# Mutating an antibody Fv against a phosphopantetheine attachment site family protein

The target was a phosphopantetheine attachment site family protein, or one domain of it: MTTAINTLELLRKEAAKILNIEAVESNVGLGELGIDSLNVVELIVFCEQLYGSIDPEQLNITQYTTLEQLDAQLHEQQTA

The starting Fv, numbered sequentially along its heavy chain (HC) and light chain (LC), was: VH: QITLKESGPTLVKPTQTLTLTCTFSGFSLSTGVIEFSWIRQPPGKALEWLASIYQIDLKEYNPSLKSRLTVTKDTSKNQVVLTMTNMDPVDTATYYCARDSTSDPGYWGQGTLVTVSS VL: DIQMTQSPSSLSTSVGDRVTITCRASQDIKKYLAWYQQKPGKAPKLLIYDADTLKSGVASRFSGSGSGTDFTFTISSLQPEDVATYFCQQNHETPLTFGQGTKLEIK

In silico complex, binder last:
Amino acid sequence: MTTAINTLELLRKEAAKILNIEAVESNVGLGELGIDSLNVVELIVFCEQLYGSIDPEQLNITQYTTLEQLDAQLHEQQTA
Amino acid sequence: QITLKESGPTLVKPTQTLTLTCTFSGFSLSTGVIEFSWIRQPPGKALEWLASIYQIDLKEYNPSLKSRLTVTKDTSKNQVVLTMTNMDPVDTATYYCARDSTSDPGYWGQGTLVTVSS
Amino acid sequence: DIQMTQSPSSLSTSVGDRVTITCRASQDIKKYLAWYQQKPGKAPKLLIYDADTLKSGVASRFSGSGSGTDFTFTISSLQPEDVATYFCQQNHETPLTFGQGTKLEIK
């Protein structure tokens, strides 16, 4: 689910910043992007700051998770 | 209900710096991401996005104007401030502030016309 | 930068008529598109976001559809208070960009 604020683009930009590259694909798994376990923690901290409150234990994050899927999971938490 | 109001000078001379303040009030039980934006509209022309600032200190600027723009916020005063340097007559426009959230988007101030003329 | 092209640039029709306005993006913006209404001297009013999501409190005669590059805004039965200029806006990527608008008038 998308919103009036493009949160996926915010996630994409932060991931690129964490990896110190210009851009990342939003439909490619985190592992394939080169995002390691420390980078996942950094990304989760960004999401906590951005949303004010999230439940990281409710996120299903693996090396195969894409930024699009992460974005969808975050929105599901906001509507529950 | 959330309301926003732009304040600042309505007449600015070329080369001067414009400072606009957006004061927001009212209460919303919004959760999620909150974004404040500055948008301008020259008379008879399309809207142009200038800058955004999020509830966290994350900022985004229109690249064509980035060297001239600074956006800041003061949460204790419920204010977002835009500074735009080196004003030129082509910058004459109505300037709007807006607030969006992932749960309740689309709140705009009434706008303030800024005329840049000698 | 993503260019947003609206058509028509102006439209004159009768109360009760169905109004259709289109917006084309210069590249794929998925569903990251909003529609605004603006009356003279007033701020834009958000009607639709995410291409087809009606903002709370907006009349149900307004609707949107589309994805990718081609988007449609519809007023099912034009009312006198709908006289305004209508804009699309993409939020797929910065800089956020707006269409030039469609001026809607009643015959």
């Amino acid at each position: 689910m998308t919103t009036a604020i493009n949160t996926l683009e915010l996630l994409r930009k932060e991931a690129a910043k964490i990896l110190n590259i210009e851009a990342v694909e939003s439909n490619v798994g985190l592992g394939e992007l080169g995002i390691d376990s420390l980078n996942v923690v950094e990304l989760i901290v960004f999401c906590e700051q951005l949303y004010g409150s999230i439940d990281p234990e409710q996120l299903n994050i693996t090396q195969y998770t894409t930024l699009e899927q992460l974005d969808a999971q975050l929105h599901e938490q906001q509507t529950a | 209900q959330i309301t926003l109001k732009e304040s600042g000078p309505t007449l600015v001379k070329p080369t001067q710096t414009l400072t606009l303040t957006c004061t927001f009030s009212g209460f919303s039980l919004s959760t999620g991401v909150i974004e404040f934006s500055w948008i301008r509209q020259p008379p008879g022309k399309a809207l142009e996005w200038l800058a955004s600032i999020y509830q966290i200190d994350l900022k985004e600027y229109n690249p064509s104007l980035k060297s001239r723009l600074t956006v800041t916020k003061d949460t204790s005063k419920n204010q977002v401030v835009l500074t735009m340097t080196n004003m030129d007559p082509v910058d004459t426009a109505t300037y709007y502030c807006a607030r969006d959230s992932t749960s309740d988007p689309g709140y705009w101030g009434q706008g303030t016309l800024v005329t840049v003329s000698s | 930068d993503i260019q947003m092209t609206q058509s028509p640039s102006s439209l004159s029709t009768s109360v009760g008529d169905r109004v259709t306005i289109t917006c084309r993006a210069s590249q794929d913006i998925k569903k990251y598109l909003a529609w605004y209404q603006q009356k003279p001297g007033k701020a834009p009013k958000l009607l639709i976001y995410d291409a087809d999501t009606l903002k709370s409190g907006v009349a149900s005669r307004f609707s949107g559809s589309g994805s990718g590059t081609d988007f449609t805004f519809t007023i099912s039965s034009l009312q006198p208070e709908d006289v305004a200029t209508y804009f699309c806006q993409q939020n797929h990527e910065t800089p956020l960009t707006f269409g030039q608008g469609t001026k809607l008038e009643i015959k």

All structures and outcomes described here were predicted by modelling, and none was verified by measurement.

## CDR-H2 and the light-chain loops

The first step combined HC p.Gln55Arg with LC p.Tyr32Phe. HC Gln55 had hydrogen-bonded to the backbone of target Leu50, while LC Tyr32 had rested against target Thr2 and Asn6 and hydrogen-bonded to the latter. With both mutations, the binder was expected to bind more tightly, and it became the parent, the design on which further mutations were made. HC Arg55 bonded to the backbones of target Gln49 and Leu50, and HC Thr31 now met target Gly52. LC Phe32 kept only the packing against Asn6. Arginine may have suited the exposed carbonyls at the end of a helix, although this step could not separate the mutations.

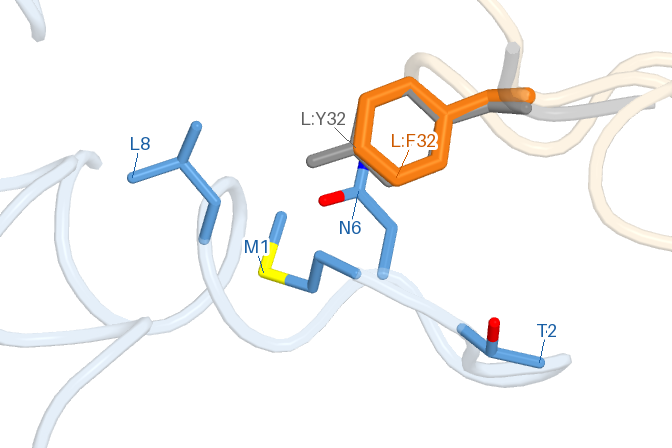
LC p.Tyr32Phe is shown with the old side chain in gray, the new one in orange, and target Met1, Thr2, Asn6 and Leu8 in blue. Dashes in these pictures mark polar contacts in a single prediction; only those that persist from model to model count as bonds in the text.

The next step paired HC p.Arg55Trp with LC p.Glu93Tyr. HC Arg55 had held the target backbone at Gln49 and Leu50, and LC Glu93 had sat near the similarly charged target Glu9. With these mutations in place, the modelled binder plausibly bound far worse, and the parent was kept. No reliable binding pose emerged. Losing the arginine's hydrogen bonds was a possible cause, but the tyrosine could also have contributed.

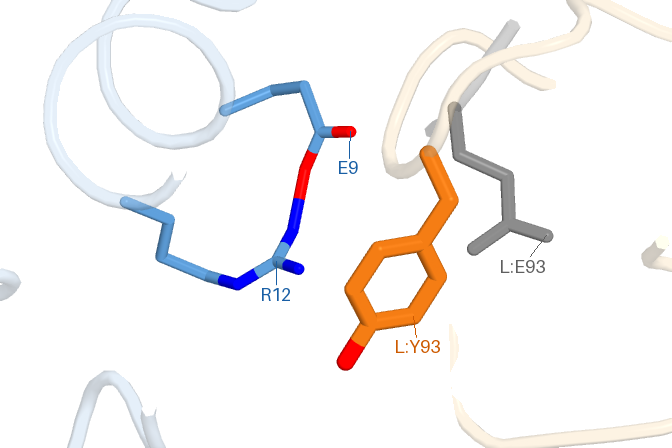
LC p.Glu93Tyr is shown with target Glu9 and Arg12.

A single change followed, HC p.Leu58Tyr, at a CDR-H2 residue that had only grazed target Leu10. The predicted outcome was a decline in binding, so leucine stayed. The tyrosine packed against Leu10, but HC Thr31 lost its contact with target Gly52. Fitting the larger ring may have cost more elsewhere than it gained locally.

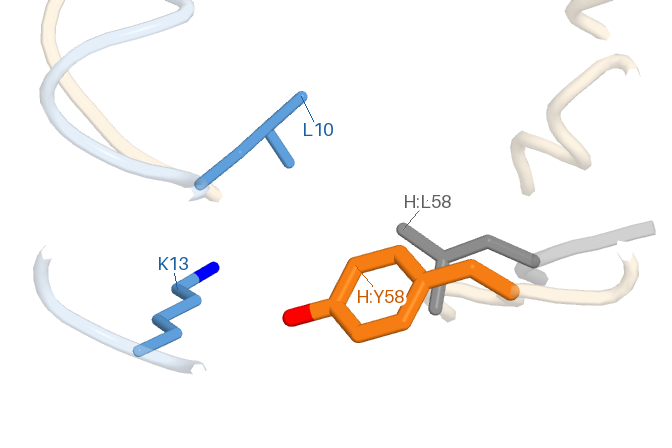
HC p.Leu58Tyr is shown with target Leu10 and Lys13.

HC p.Arg55Gln then restored the original residue in place of the arginine bonded to target Gln49 and Leu50. Compared with the parent, the variant was predicted to bind more weakly and was dropped. Glutamine made no lasting target contact, the pose shifted, and HC Thr31 left target Gly52. Because LC Phe32 remained, this step isolated a contribution from arginine, which probably steadied the binder against the end of the helix.

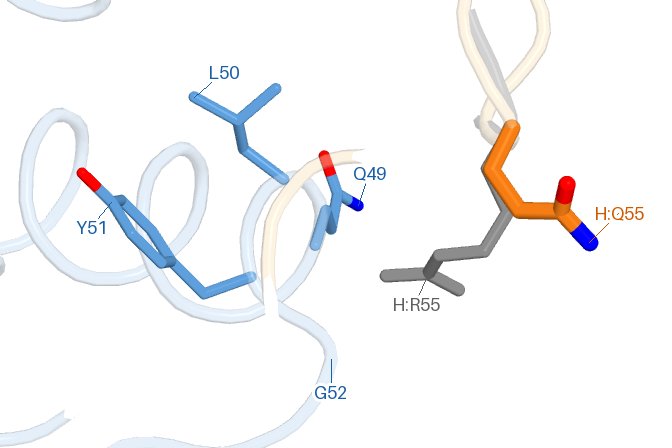
HC p.Arg55Gln is shown with target Gln49, Leu50, Tyr51 and Gly52.

## CDR-H3 and the target's N terminus

HC p.Asp100Phe replaced a CDR-H3 aspartate that had lain against target Ile5. If the binder carried this mutation, its complex was expected to form less readily, and so the parent was retained. Phenylalanine touched both Ala4 and Ile5 of the target, but HC Pro105 and LC Tyr49 lost Ala4, and HC Thr31 lost target Gly52. The ring seemed to win its contact by displacing its neighbours.

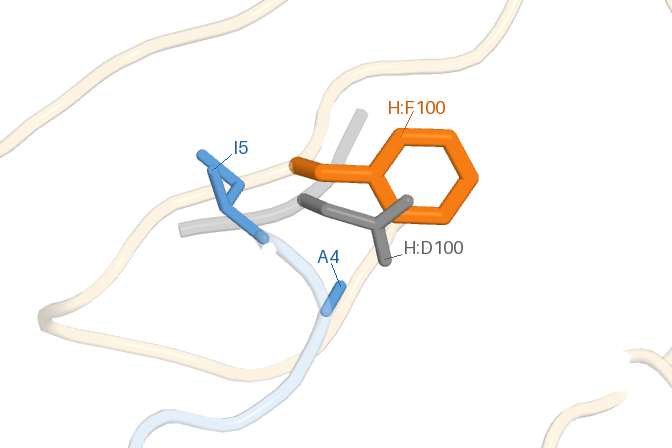
HC p.Asp100Phe is shown with target Ala4 and Ile5.

Further along the loop, HC p.Thr102Leu changed a threonine that had merely brushed target Thr3, Ala4, Ile5 and Thr7. With leucine, the binder was expected to bind more tightly, and this variant became the parent. HC Leu102 packed against target Thr3, Tyr51, His75 and Gln78 and formed a main-chain hydrogen bond with Ala4. HC Thr31 exchanged its contact with target Gly52 for a hydrogen bond to the Tyr51 backbone. The longer, nonpolar side chain probably filled a space between the target's N-terminal segment and its helices.

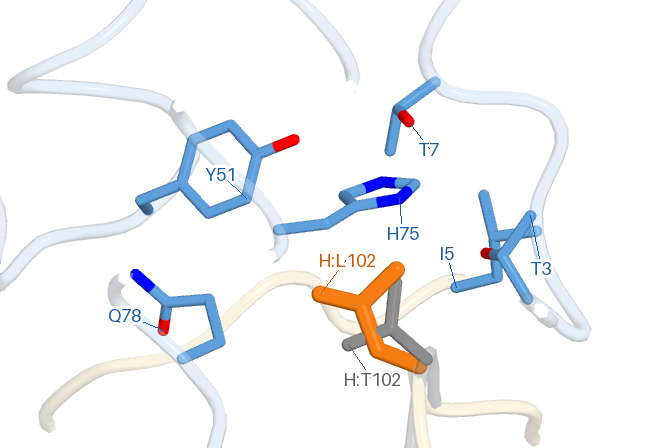
HC p.Thr102Leu is shown with target Thr3, Ile5, Thr7, Tyr51, His75 and Gln78.

LC p.Lys31Tyr altered a CDR-L1 lysine that had made no persistent contact with the target. With tyrosine in place, predicted binding was about the same, and the parent stood. The ring only skimmed target Met1, suggesting that this position lay too near the edge of the interface to matter much.

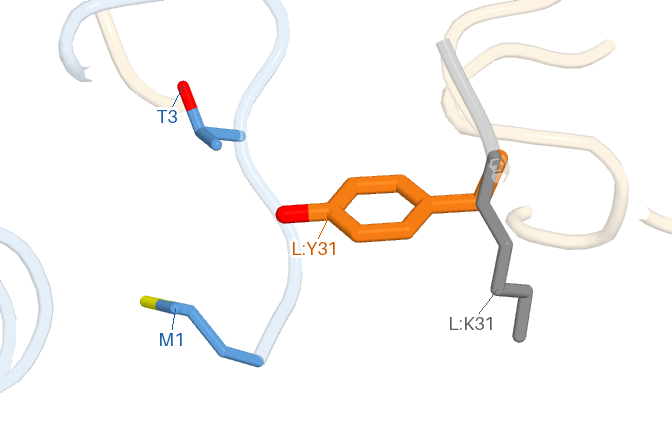
LC p.Lys31Tyr is shown with target Met1 and Thr3.

## CDR-H2 and the helix ending at target Tyr51

HC p.Leu58Tyr was made again, now in a parent whose HC Leu58 rested against target Phe46. The computed outcome was a decline, and the mutation was discarded. Tyrosine contacted target Leu10 instead of Phe46. In neither background did reaching Leu10 pay off, which suggested that the smaller aliphatic side chain fitted this site better.

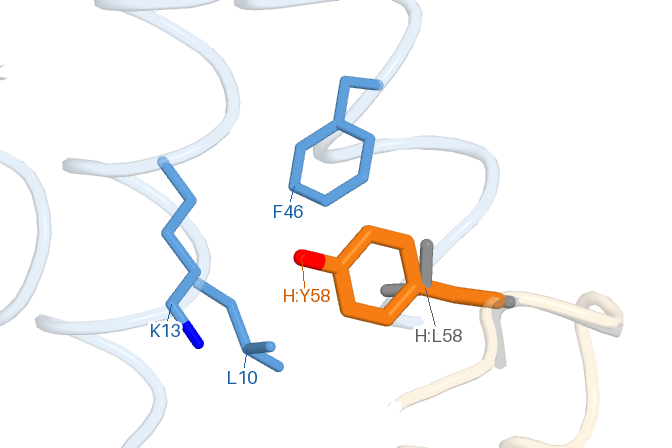
HC p.Leu58Tyr is shown with target Leu10, Lys13 and Phe46.

HC p.Arg55Val put a short, branched residue where arginine had bonded to the backbones of target Gln49 and Leu50. Against the parent, this variant was predicted to bind far more weakly and was not kept. Valine found no stable partner. Although HC Glu35 gained packing against target Ile5, hydrogen bonds were lost from HC Thr31 and Gly32 to target Tyr51, and from HC Leu102 to target Ala4. The arginine thus appeared to support contacts well beyond its own loop.

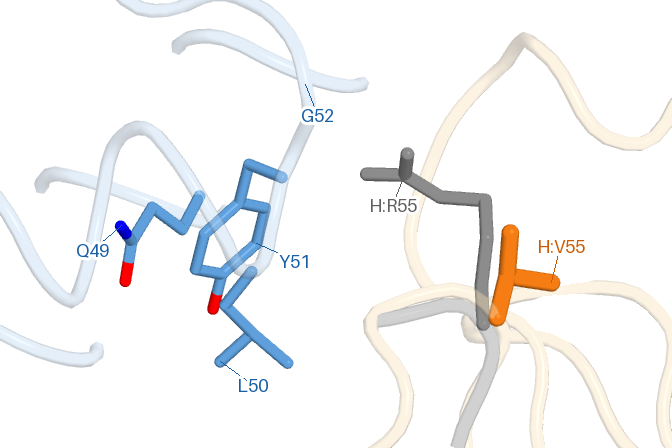
HC p.Arg55Val is shown with target Gln49, Leu50, Tyr51 and Gly52.

## Around target Ile5, Asn6 and Leu50

HC p.Glu35Arg reversed the charge of a CDR-H1 residue that had lightly touched target Ile5. With this mutation, the complex was expected to form more readily, and the variant became the parent. HC Arg35 packed against Ile5, HC Leu102 reached target Met1, and LC Tyr49 met target Thr2. In exchange, LC Asn91 lost its backbone hydrogen bond to target Asn6, and LC Glu93 lay close to the like-charged target Glu9. Arginine's long aliphatic stem probably supplied the packing. Its charge may also have suited this acidic target, though no new salt bridge to the target appeared.

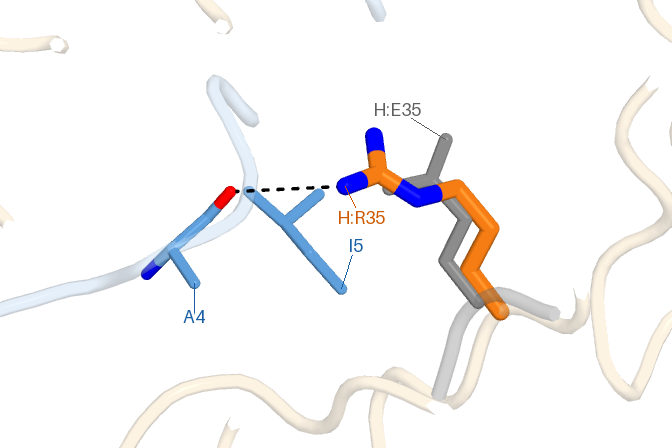
HC p.Glu35Arg is shown with target Ala4 and Ile5.

LC p.Phe32Lys and LC p.His92Gln were introduced together. LC Phe32 had leaned on target Asn6, and LC His92 had hydrogen-bonded to it through its own backbone. With the pair, the binder was expected to bind about as tightly, so neither was carried forward. Lysine kept the Asn6 packing and bonded to target Thr3, while glutamine added a side-chain bond to Asn6. LC Tyr49 gained contact with target Thr3, but HC Leu102 lost target Met1 and LC Glu93 stopped packing against target Glu9. The gains and losses may have cancelled.

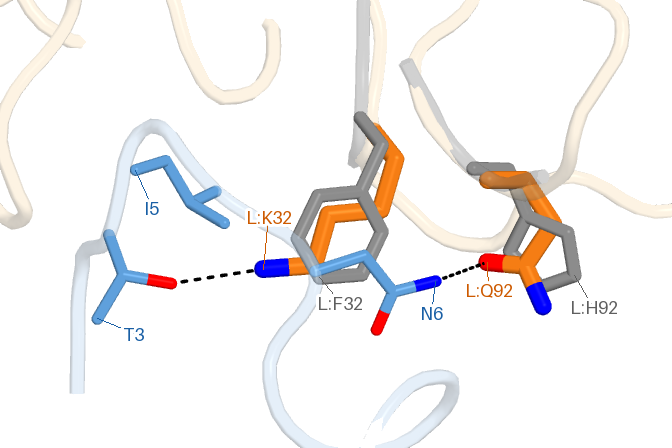
LC p.Phe32Lys and LC p.His92Gln are shown with target Thr3, Ile5 and Asn6.

HC p.Arg55Gln was repeated in the current parent, where arginine still engaged the backbones of target Gln49 and Leu50. With glutamine in place, the modelled binder plausibly bound far worse, and arginine was retained. Glutamine kept only the bond to Leu50. HC Gly32 lost its main-chain bond with target Tyr51, and HC Leu102 lost target Met1 and Gln78. A shorter, neutral donor apparently could not hold the surrounding interface in position.

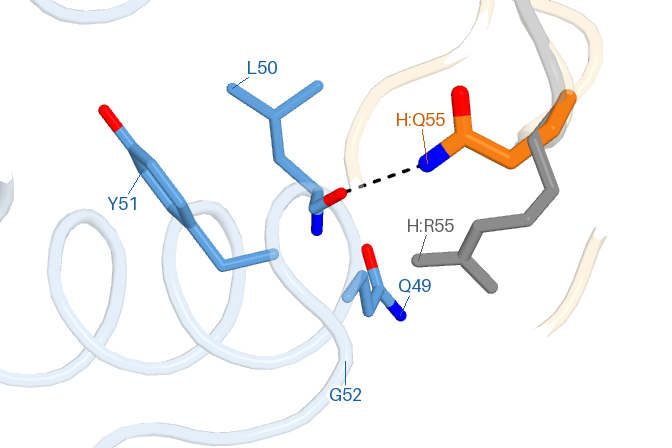
HC p.Arg55Gln is shown beside target Gln49, Leu50, Tyr51 and Gly52.

The next change was LC p.His92Leu, at the CDR-L3 residue whose backbone bonded to target Asn6. The predicted outcome was essentially no change, and histidine stayed. Leucine preserved the bond, although HC Leu102 lost target Met1 and LC Tyr49 lost target Thr2. The position was probably tolerant because its contact came from the main chain.

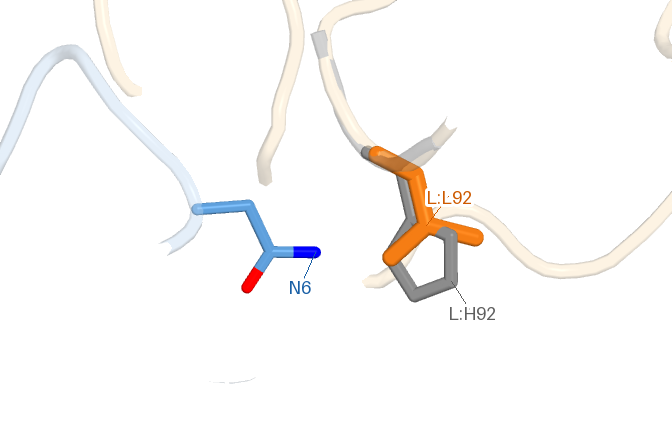
LC p.His92Leu is shown with target Asn6.

HC p.Val33Met was then combined with HC p.Arg35Phe. HC Val33 had nestled among target Ile5, Leu50 and Tyr51, and HC Arg35 had lain against Ile5. Relative to the parent, the variant was predicted to bind far more weakly and was set aside. Methionine kept valine's partners, and phenylalanine touched target Ala4 and Ile5. However, HC Arg55 lost its bond to target Leu50, HC Asp100 lost Ile5, and HC Leu102 lost Met1. Crowding around Ile5 was a possible cause, but neither mutation could be blamed alone.

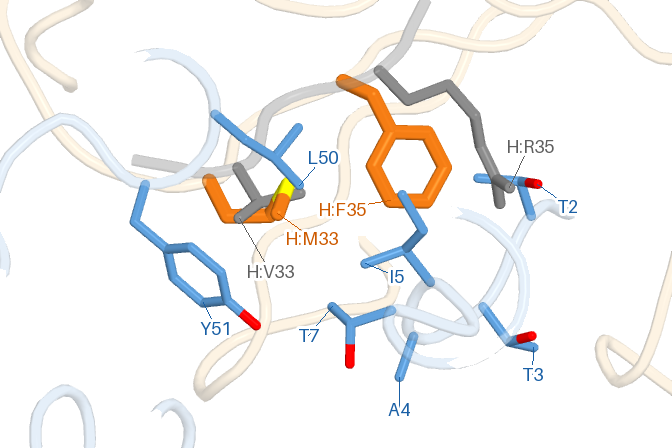
HC p.Val33Met and HC p.Arg35Phe are shown with target Thr2, Thr3, Ala4, Ile5, Thr7, Leu50 and Tyr51.

LC p.His92Asn again replaced the histidine whose main chain bonded to target Asn6. If the binder carried asparagine here, its complex was expected to form about as readily, and the parent was kept. The backbone bond survived and a side-chain bond to Asn6 joined it, while HC Leu102 lost target Met1. The added bond may have done little more than replace bonds to water.

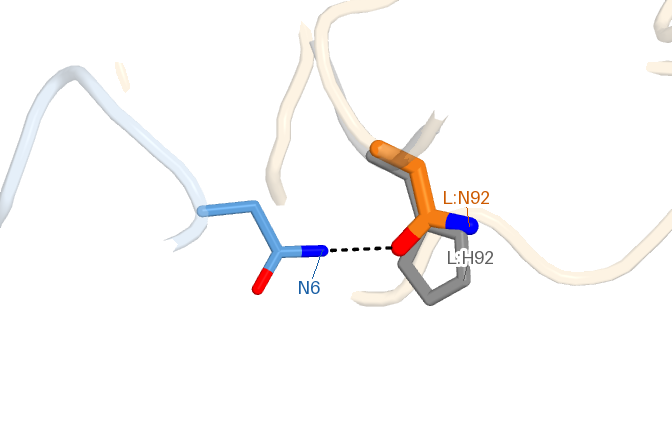
LC p.His92Asn is shown with target Asn6.

HC p.Arg35Ile exchanged the arginine lying against target Ile5 for a branched, nonpolar residue. With isoleucine, the binder was expected to bind less tightly, so arginine remained. Isoleucine still touched Ile5, but LC Tyr49 moved from target Thr2 to Thr3, LC Thr53 lost Thr2, and HC Leu102 lost Met1. Contact with Ile5 alone seemed insufficient, and arginine's reach, its charge or both probably mattered.

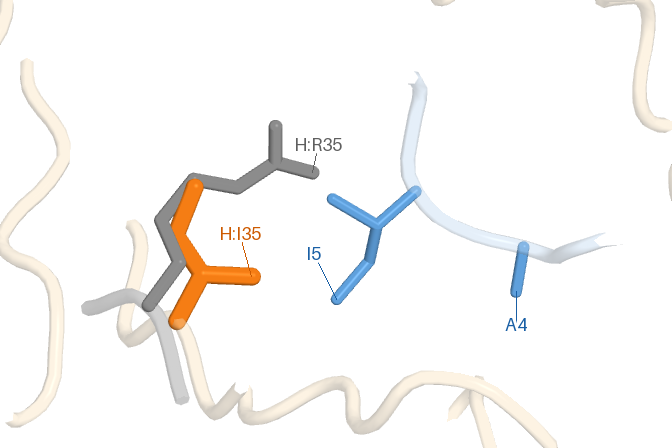
HC p.Arg35Ile is shown with target Ala4 and Ile5.

HC p.Val33Trp enlarged the CDR-H1 residue seated among target Ile5, Leu50 and Tyr51. With tryptophan in place, predicted binding was far worse, and the parent was retained. The indole kept those partners and also reached target Thr7 and Leu10, while LC Tyr49 lost target Thr2. These contacts did not explain so large a decline, though the ring may have strained a site suited to valine.

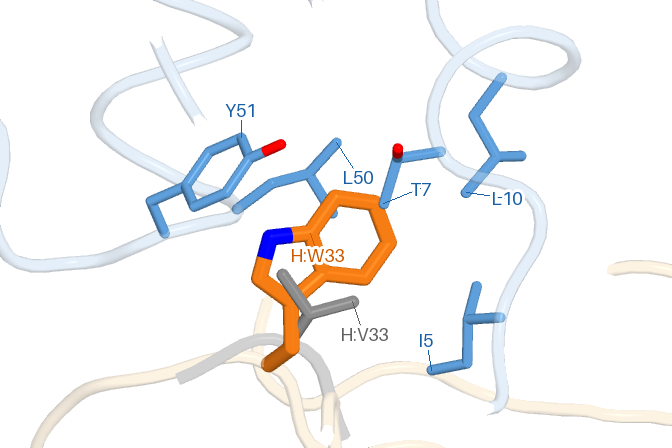
HC p.Val33Trp is shown with target Ile5, Thr7, Leu10, Leu50 and Tyr51.

## The interface as a whole

The best design carried HC p.Glu35Arg, HC p.Gln55Arg, HC p.Thr102Leu and LC p.Tyr32Phe. It was predicted to bind far better than the starting Fv, and its interface was modelled with confidence.

Its sequence was: VH: QITLKESGPTLVKPTQTLTLTCTFSGFSLSTGVIRFSWIRQPPGKALEWLASIYRIDLKEYNPSLKSRLTVTKDTSKNQVVLTMTNMDPVDTATYYCARDSLSDPGYWGQGTLVTVSS VL: DIQMTQSPSSLSTSVGDRVTITCRASQDIKKFLAWYQQKPGKAPKLLIYDADTLKSGVASRFSGSGSGTDFTFTISSLQPEDVATYFCQQNHETPLTFGQGTKLEIK

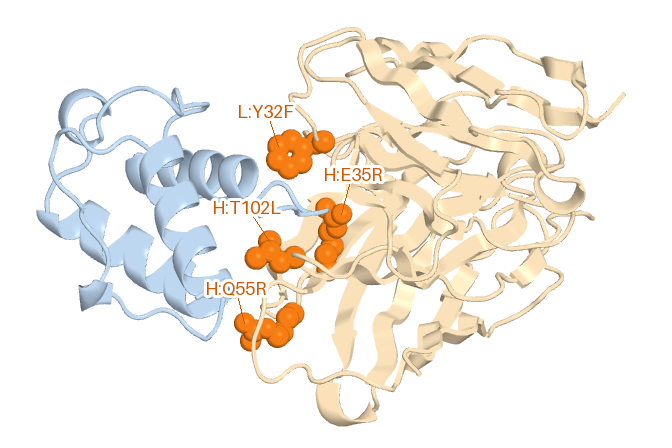
The whole final complex is shown with the target in pale blue, the binder in pale orange, and the side chains that differ from the start as orange spheres.

The predictions favored a binder that held both the target's N-terminal segment and the helix end at Gln49 to Tyr51, chiefly through the heavy chain. They preferred arginine at HC 55 to bond to that helix's backbone, nonpolar leucine at HC 102 to span the N terminus and helices, and long, positively charged arginine at HC 35 beside target Ile5. Compact valine suited HC 33, and leucine suited HC 58. HC Glu60 and LC Thr94 made polar contacts with target Lys13 but were never varied.

LC 31, 32 and 92 tolerated the residues tried, and extra hydrogen bonds to target Asn6 brought no predicted gain. The predictions argued against replacing HC Arg55 with shorter residues and against the aromatic rings tried at HC 33, 58 and 100, which found new contacts yet weakened modelled binding.